The target was a PucR C-terminal helix-turn-helix domain-containing protein from Actinomycetes, possibly a single domain of it, and the binder was an 86-residue minibinder.

Target sequence: MRLTSRCPHGATSFEDLGVIRVLDTGDGGAKLRRFVRDWLGPLLDYDTHNRSHLVRTLSHHLDCGGNYDHTAAALVIHRSTLRYRLQRIREISGLDLAEAGNRLNLHVATRAWRILDGPQGRT

Starting binder sequence: HPSRSMLRAMRRQAKAAHRMARQAIRRLRRGREEGDEGAEEANRADEIALEGLLVVLSELLGIFDEAGMDTPRIREIRAFYNRVTA

Predicted complex (target, then binder):
């Protein structure tokens, strides 16, 4: 008998992240807004306090498929600046950006944040 | 590299995301045709959801390509994705 009260394996872990469920809009987007806060909250708080652009940097990095040259070009910054910001993102979020589930969830969250006018998007 | 069981789960999610994205598009088209000003908040929620679903599909289609998975259902989902994002 196999007992799986939780599943640390990738397949069920990927399903357990629930990204598809938060994109079902029956609640007017309430779950999606909470999802954005859950995944980006530490970075959003840091950016607000420090007047920085880590969430914007992460958003472009994910849009570029993790390609450093494309990301640095899109942000008009040097690769060394991008490397520093990505290290800060890892430290502040505590997330492994190479993990496919984290990358998927962060990608959805940053796209939703962009539409919801993230705090750094205001004057 | 994803296991076979993970690839099966990803296929199920791609099918669900495809279905939900089509439904969101239909709701957005109905909202535009009716011109209901009270529907702006609902339309915005559908726009955000559609954006997220398309991100899910782009990531999963990339994984299927790397895994060499090319089934009729995957081709259908890819064609849909390309049409919507063109």
């Amino acid at each position: 008998m196999r007992l799986t009260s939780r599943c640390p394996h990738g397949a069920t872990s990927f399903e357990d992240l629930g990204v598809i469920r938060v994109l079902d809009t029956g609640d007017g987007g309430a779950k999606l807004r909470r999802f954005v806060r859950d995944w980006l909250g530490p970075l959003l708080d840091y950016d607000t306090h420090n007047r920085s652009h880590l969430v914007r940097t992460l958003s472009h990095h994910l849009d570029c498929g993790g390609n450093y040259d494309h990301t640095a070009a899109a942000l008009v910054i040097h690769r060394s600046t991008l490397r520093y910001r990505l290290q800060r993102i890892r430290e502040i979020s505590g997330l492994d950006l190479a993990e496919a589930g984290n990358r998927l969830n962060l990608h959805v969250a940053t796209r939703a944040w962009r539409i919801l006018d993230g705090p750094q998007g205001r004057t | 590299h994803p296991s076979r069981s993970m690839l099966r789960a990803m296929r199920r999610q791609a099918k669900a995301a495809h279905r939900m994205a089509r439904q969101a598009i239909r709701r957005l088209r109905r909202g535009r045709e009716e011109g209901d000003e009270g529907a702006e908040e609902a339309n915005r929620a559908d726009e955000i959801a559609l954006e997220g679903l398309l991100v899910v599909l782009s990531e999963l289609l990339g994984i299927f390509d790397e895994a060499g998975m090319d089934t009729p259902r995957i081709r259908e989902i890819r064609a849909f994705y390309n049409r919507v994002t063109a």

The site was mostly helical and drew on two parts of the target, one around I20, L23 and L32 and the other running from E99 to I115. All structures and outcomes described here were computed, and none was measured. Each design added mutations to the best binder so far, called the baseline, and these were carried forward only where stated.

The first design carried D46E+V56E, both in binder helix 2. D46 had hydrogen-bonded to target T25, and V56 had rested against target I20 and L104. Predicted affinity was far lower than for the starting binder. No reliable bound arrangement emerged. A charge placed between hydrophobic side chains was a plausible cause, although the two mutations were not separated.

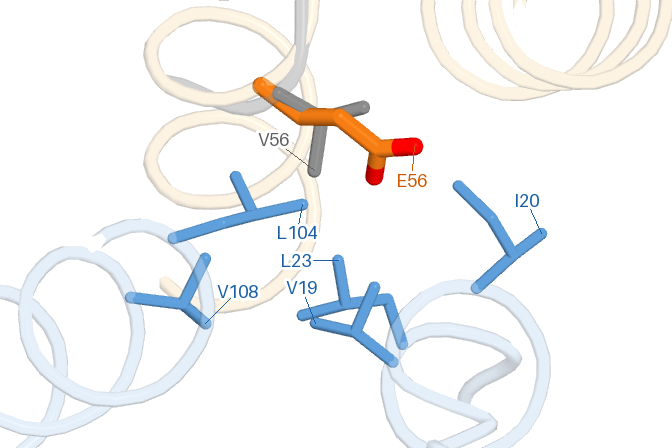
V56E laid onto the earlier pose near target I20, L23 and L104, with the old side chain gray, the new one orange and target residues blue. In every panel, a dashed line is a polar contact in that particular model; the discussion ignores those that don't recur across predictions.

In A9L+E47N+I48E, A9 in helix 1 had only grazed target E15, E47 had lacked a steady partner, and I48 had nestled among target L32, A112, I115 and L116. The design scored below the baseline and could not be placed on the target with confidence. I48E was the likeliest culprit, since a carboxylate is costly to bury in a nonpolar patch.

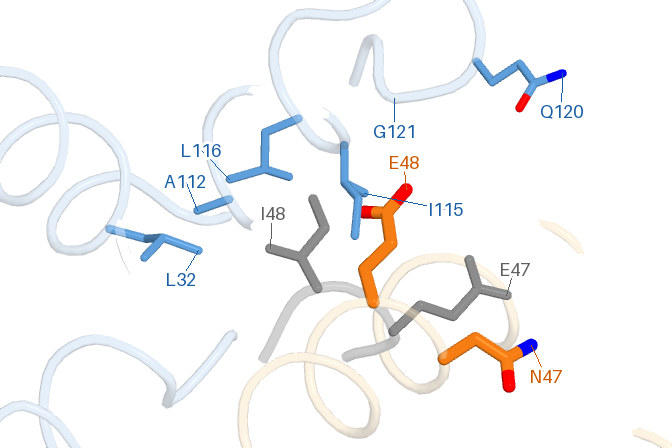
I48E and E47N with target L32, A112, I115 and L116.

E51Q+E59Y replaced two glutamates on helix 2. E51 had formed a salt bridge with target R111 and touched I115, while E59 had lain against target L104 and hydrogen-bonded to H107. The modelled interaction became much stronger, and this design became the baseline. Q51 hydrogen-bonded to R111, and Y59 kept the bond to H107 while contacting target F14, R103 and L104. Binder M6, E47 and L60 gained contacts with target E15, I115 and L17, respectively. The broad aromatic ring may have helped, but neither mutation was tested alone.

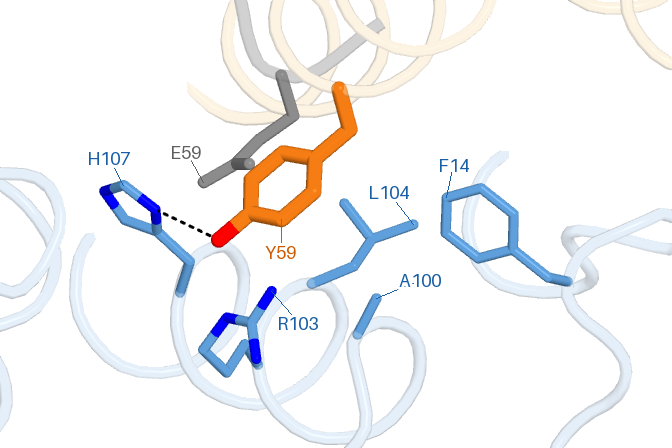
E59Y with target F14, R103, L104 and H107.

Next came Q13M+Q51E. Q13, in helix 1, had hydrogen-bonded to the backbone of target E15 and touched D16, L17 and I20, and Q51 had bonded to target R111. The pair was predicted to be very harmful. E51 regained its salt bridge, but M13 retained only L17 and I20, and binder E47 and L60 lost their contacts. In this setting, methionine perhaps could not make up for the missing backbone hydrogen bond.

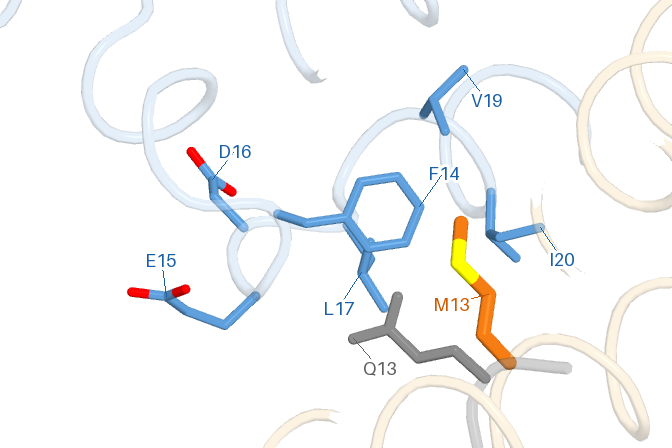
Q13M with target E15, D16, L17 and I20.

M20Y+L53I+L60S altered binder residues that had met target I20 and D24 (M20), L23 (L53) and L17 (L60). This design scored far below the baseline. Y20 and I53 kept the same partners, whereas S60 had no steady contact, and several peripheral contacts were rearranged. Shrinking a leucine to a polar serine probably removed useful hydrophobic surface, though the other shape changes may also have mattered.

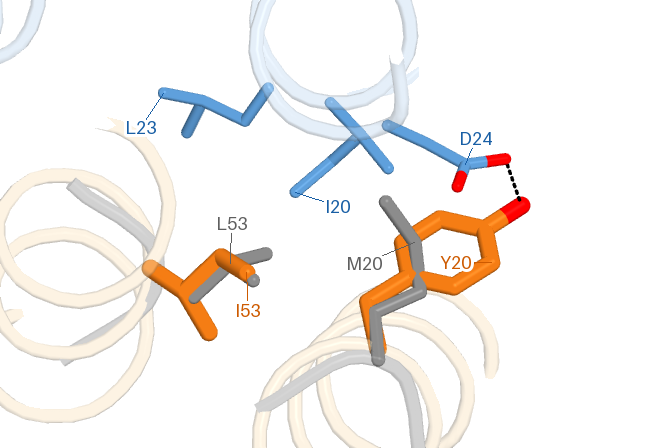
M20Y and L53I with target I20, L23 and D24.

Q13N+I48N+Y59H changed the glutamine bonded to the target E15 backbone, the isoleucine in the patch around target I115, and the tyrosine spanning target F14, R103, L104 and H107. Predicted affinity was lower. N13 touched only target I20, N48 lost target L116, and H59 lost F14 but still bonded to H107. Shorter or more polar side chains apparently covered the site less well.

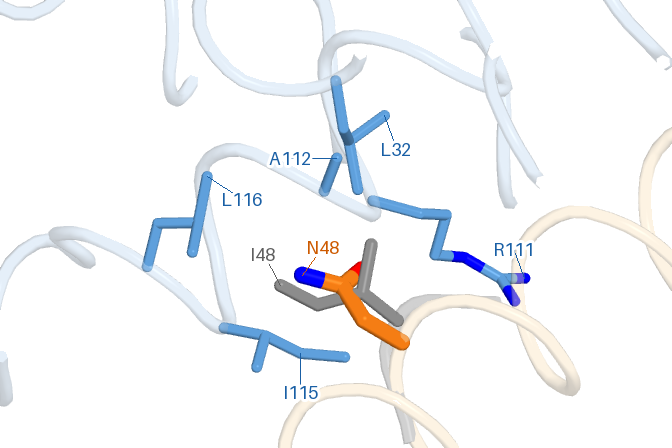
I48N with target L32, A112, I115 and L116.

In M10A+L53W+Y59V, M10 had leaned on target F14, L53 on target L23, and Y59 on the surface around target L104 and H107. The modelled interaction weakened greatly, leaving no dependable pose in which to read contacts. Tryptophan may have been too bulky, while alanine and valine offered less surface and valine could not hydrogen-bond to H107.

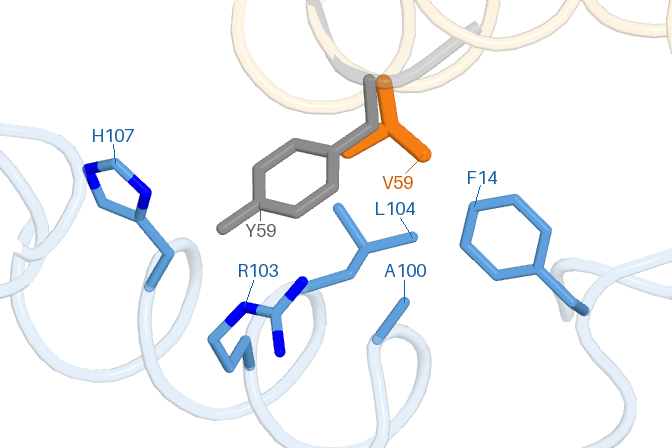
Y59V laid onto the earlier pose, with target F14, R103, L104 and H107.

Q13M+G52L combined a change at the glutamine bonded to target E15 with one at a helix 2 glycine that had scarcely reached target L23 and V108. The result scored far below the baseline. L52 reached target L23, L32, V108, R111 and A112, and M13 met target L17, V19 and I20. However, the backbone hydrogen bond disappeared, binder R44 and E47 left target I115, and I48 left L32. These losses may have outweighed the added packing.

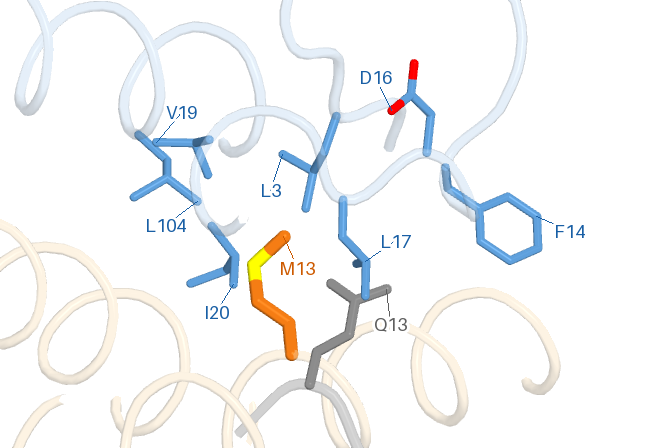
Q13M with target L17, V19, I20 and L104.

With Q13S+E47R, the residues replaced were again Q13, which had lain along target E15 to L17 and I20, and E47, which had touched target I115. The change was predicted to be harmful. Both new side chains made only glancing contact, and binder R44 came close to the like-charged target R33. Serine's short reach and this repulsion were both plausible contributors.

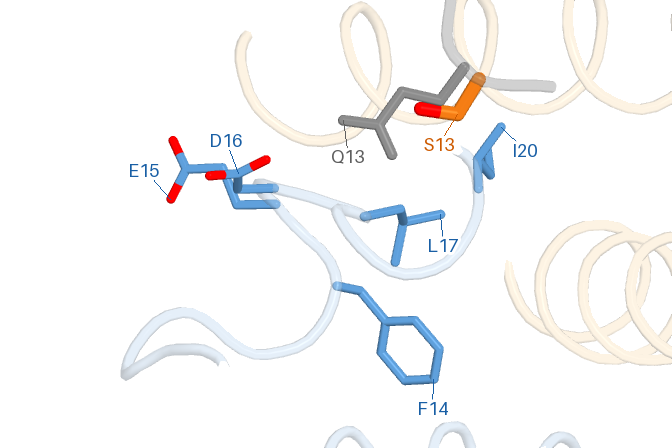
Q13S with target E15, D16, L17 and I20.

R44E+V55L involved R44, previously against target I115, and V55, previously seated among target H107, V108 and R111. Predicted affinity fell below that of the baseline. Both positions kept their partners, while binder V56 gained target L104 and E47 lost I115. The contacts did not clearly explain the decline.

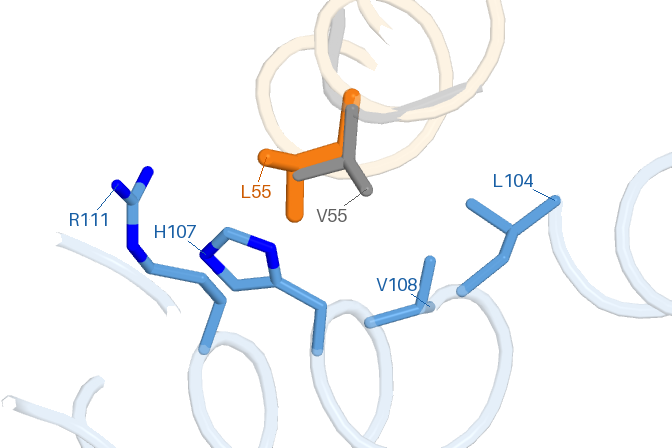
V55L with target L104, H107, V108 and R111.

E41M+V55I changed the same valine along with E41, which had formed a salt bridge with target R33. This design scored above the baseline and replaced it. M41 had no stable contact, I55 kept target H107, V108 and R111, and binder Q51 now also lay against R111. Isoleucine, β-branched like valine, may have fitted better than leucine, but its effect could not be separated from that of E41M.

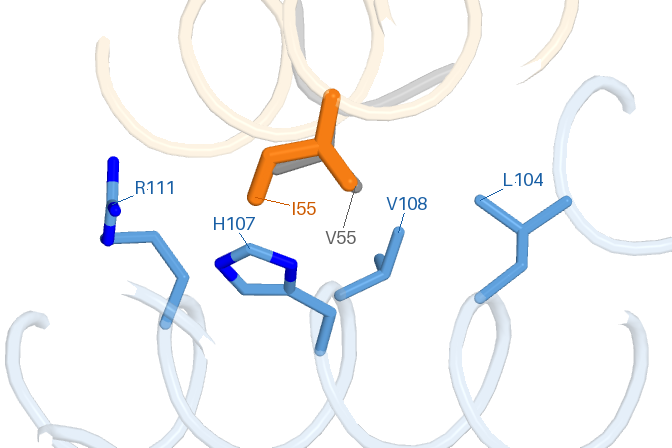
V55I with target L104, H107, V108 and R111.

Q13M+Q51E+G52L followed. In this baseline, Q13 had bonded to the backbone of target E15 and L17, Q51 had bonded to target R111, and G52 had only brushed target L23 and V108. Predicted affinity was higher, and all three mutations were retained. The binder shifted on the target, with M13 against L17 and I20, E51 salt-bridged to R111, and L52 among L23, L32, V108, R111 and A112. Binder I48 gave up L32 and A112, and M20 gained L23. Because Q13M had fared very poorly with either partner alone, the shifted pose may have needed both the leucine and the salt bridge. The intervening E41M+V55I could also have contributed.

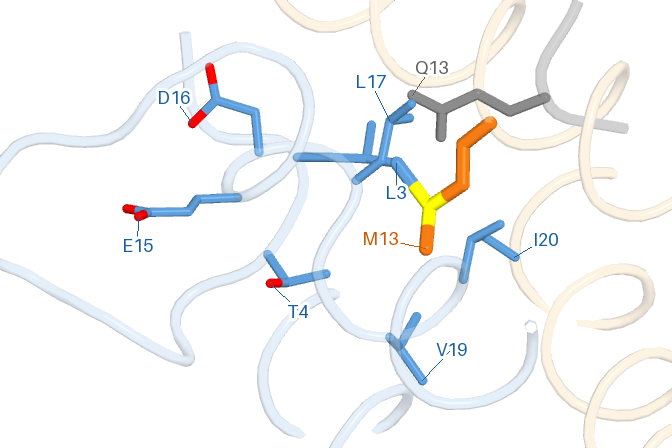
Q13M with target E15, L17, V19 and I20.

In S5F+A17Y+L60I, binder S5 had made no lasting contact, binder A17 had just reached target I20, and L60 had rested on target L104. The modelled interaction became much weaker. F5 found no partner, Y17 met I20, and I60 lay on target F14 instead. Binder M20 lost target I20 and D24, and I55 lost target V108, suggesting that the tyrosine crowded out its neighbour or that I60 disturbed the seating of helix 2.

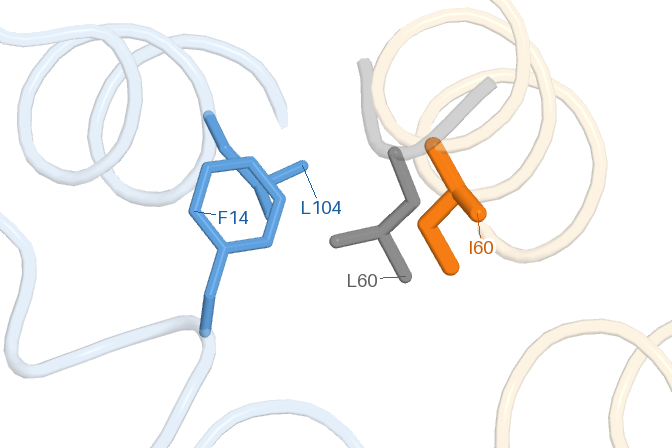
L60I with target F14 and L104.

M13A+L52Y replaced the methionine lying on target L17 and I20 and the leucine enclosed by target L23, L32, V108, R111 and A112. Predicted affinity was far lower, and the binding mode became uncertain. Tyrosine was probably too large for that pocket, and alanine would have offered little in place of methionine.

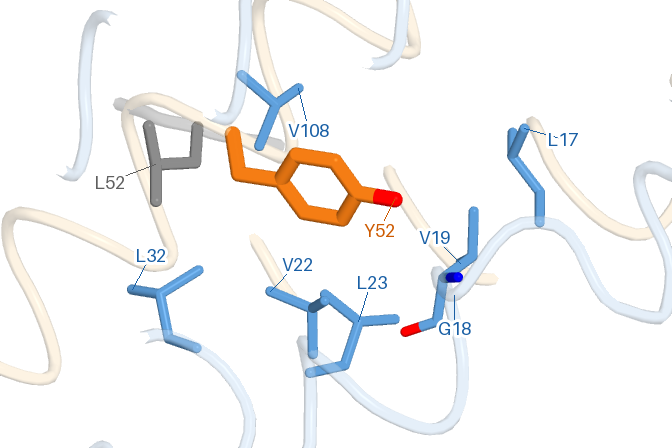
L52Y with target V19, L23, L32 and V108.

M13N+E51D+L52I varied the same two positions together with the glutamate paired with target R111. The set was predicted to be very harmful. D51 preserved the salt bridge, but N13 kept only target L17, I52 kept only target L23 and V108, and binder I55 lost V108. Isoleucine, which branches nearer the backbone, seemed to fill the pocket less completely than leucine, although the other mutations may have shared the blame.

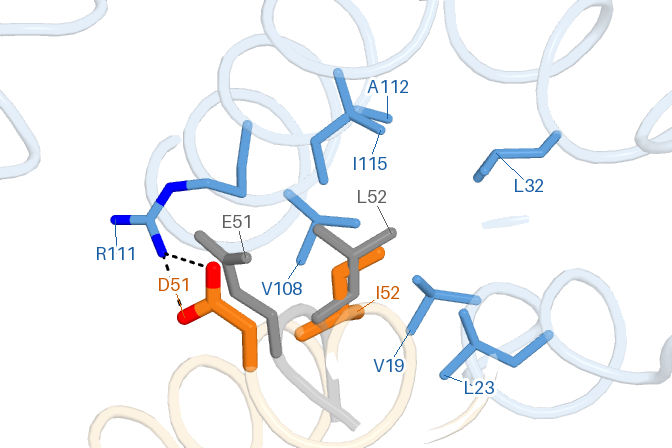
L52I and E51D with target L23, L32, V108, R111 and A112.

In I55V+Y59E, I55 had contacted target H107, V108 and R111, and Y59 had covered target R103, L104 and H107, hydrogen-bonding to the histidine. The modelled interaction got stronger, making this the new baseline. All those contacts persisted, E59 added a salt bridge with R103, and binder M13 reached L104. The new charge pair, absent from the starting complex, was a likely reason, though I55V was not assessed separately.

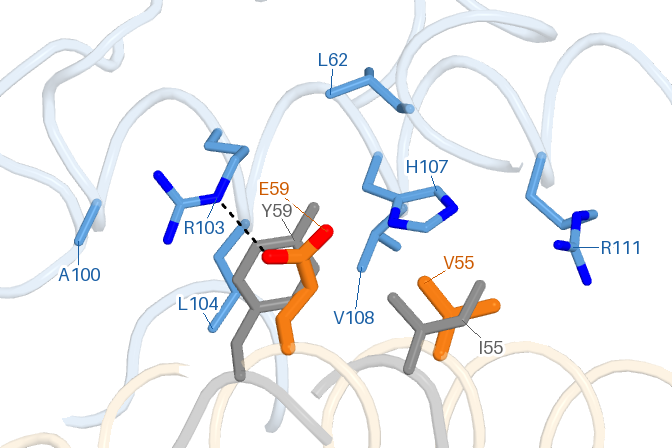
Y59E and I55V with target R103, L104, H107, V108 and R111.

M10Y+E59L exchanged M10, by then only skimming target A100 and G101, and E59, which had held target R103 and H107 through polar bonds. The design scored far below the baseline. Y10 remained marginal, and L59 touched target L104 and H107 with neither salt bridge nor hydrogen bond. Binder M13, E51 and V55 also lost some packing. Removal of the polar bonds was the most likely explanation.

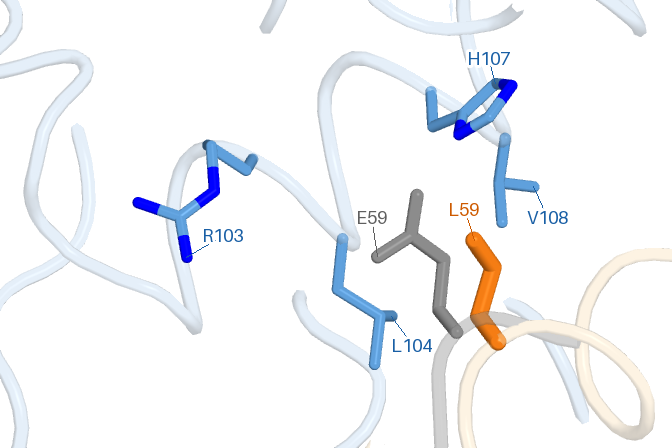
E59L with target R103, L104, H107 and V108.

P2S+L53F+V55T affected a loop proline at the fringe of target A100, the leucine on target L23, and the valine among target H107, V108 and R111. Predicted affinity was much lower. S2 had no steady partner, F53 added target I20, and T55 hydrogen-bonded to R111, yet binder E51 lost its packing against R111 and L52 lost V108. The larger ring or the polar hydroxyl may have unsettled the centre of the interface.

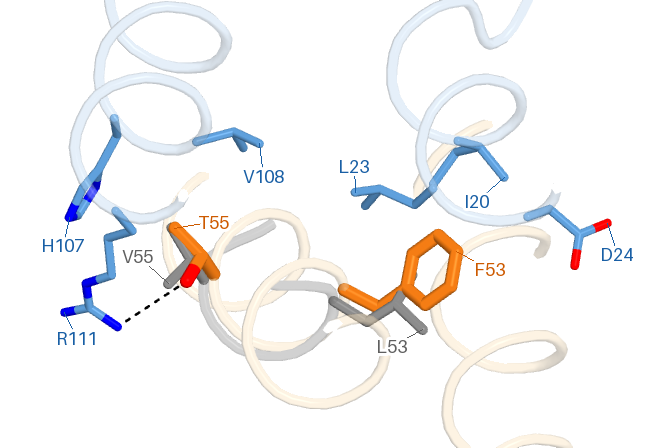
V55T and L53F with target I20, L23, H107, V108 and R111.

The best design overall was the one produced by I55V+Y59E, which scored far above the starting binder and had a confidently predicted interface. Positions 51, 55 and 59 had all returned to their original residues, leaving Q13M+E41M+G52L as the net change.

Final binder sequence: HPSRSMLRAMRRMAKAAHRMARQAIRRLRRGREEGDEGAEMANRADEIALELLLVVLSELLGIFDEAGMDTPRIREIRAFYNRVTA

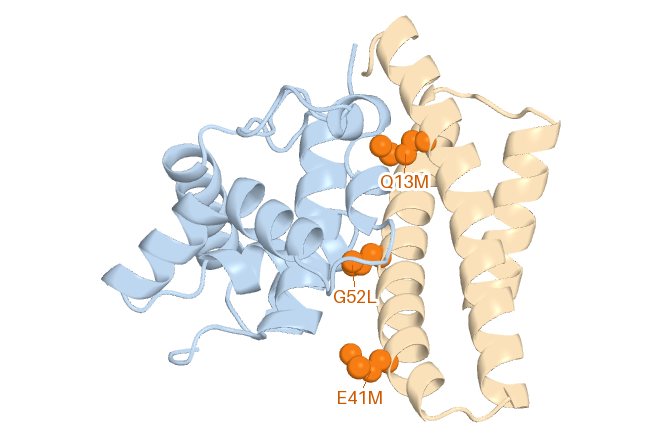
The whole final complex, with the target pale blue, the binder pale orange and side chains that differ from the start shown as orange spheres.

Taken together, the predictions favored a hydrophobic core flanked by acidic side chains. At its centre, leucine at binder position 52 filled the pocket formed by target L23, L32, V108, R111 and A112, while methionine at 13 covered target L17, V19, I20 and L104. These two were favored only in combination, alongside E51 and after E41M+V55I. Glutamates at 51 and 59 paired with target R111 and R103, and E59 also hydrogen-bonded to H107, although Q51 with Y59 had been preferred before the pose shifted. Medium-sized nonpolar residues completed the surface: binder M20, L53 and V56 around target I20 and L23, I48 on I115, valine or isoleucine at 55 on V108, L60 on L104, and I63 on A100.

The predictions disfavored designs with a charge at binder position 48 or 56, a small polar residue at 48, 55 or 60, a short side chain at 13, an aromatic ring at 17, 20, 52 or 53, altered branching as in L52I or V55L, or a residue at 59 unable to hydrogen-bond. Since every design changed several residues at once, each of these preferences remained an inference from combinations.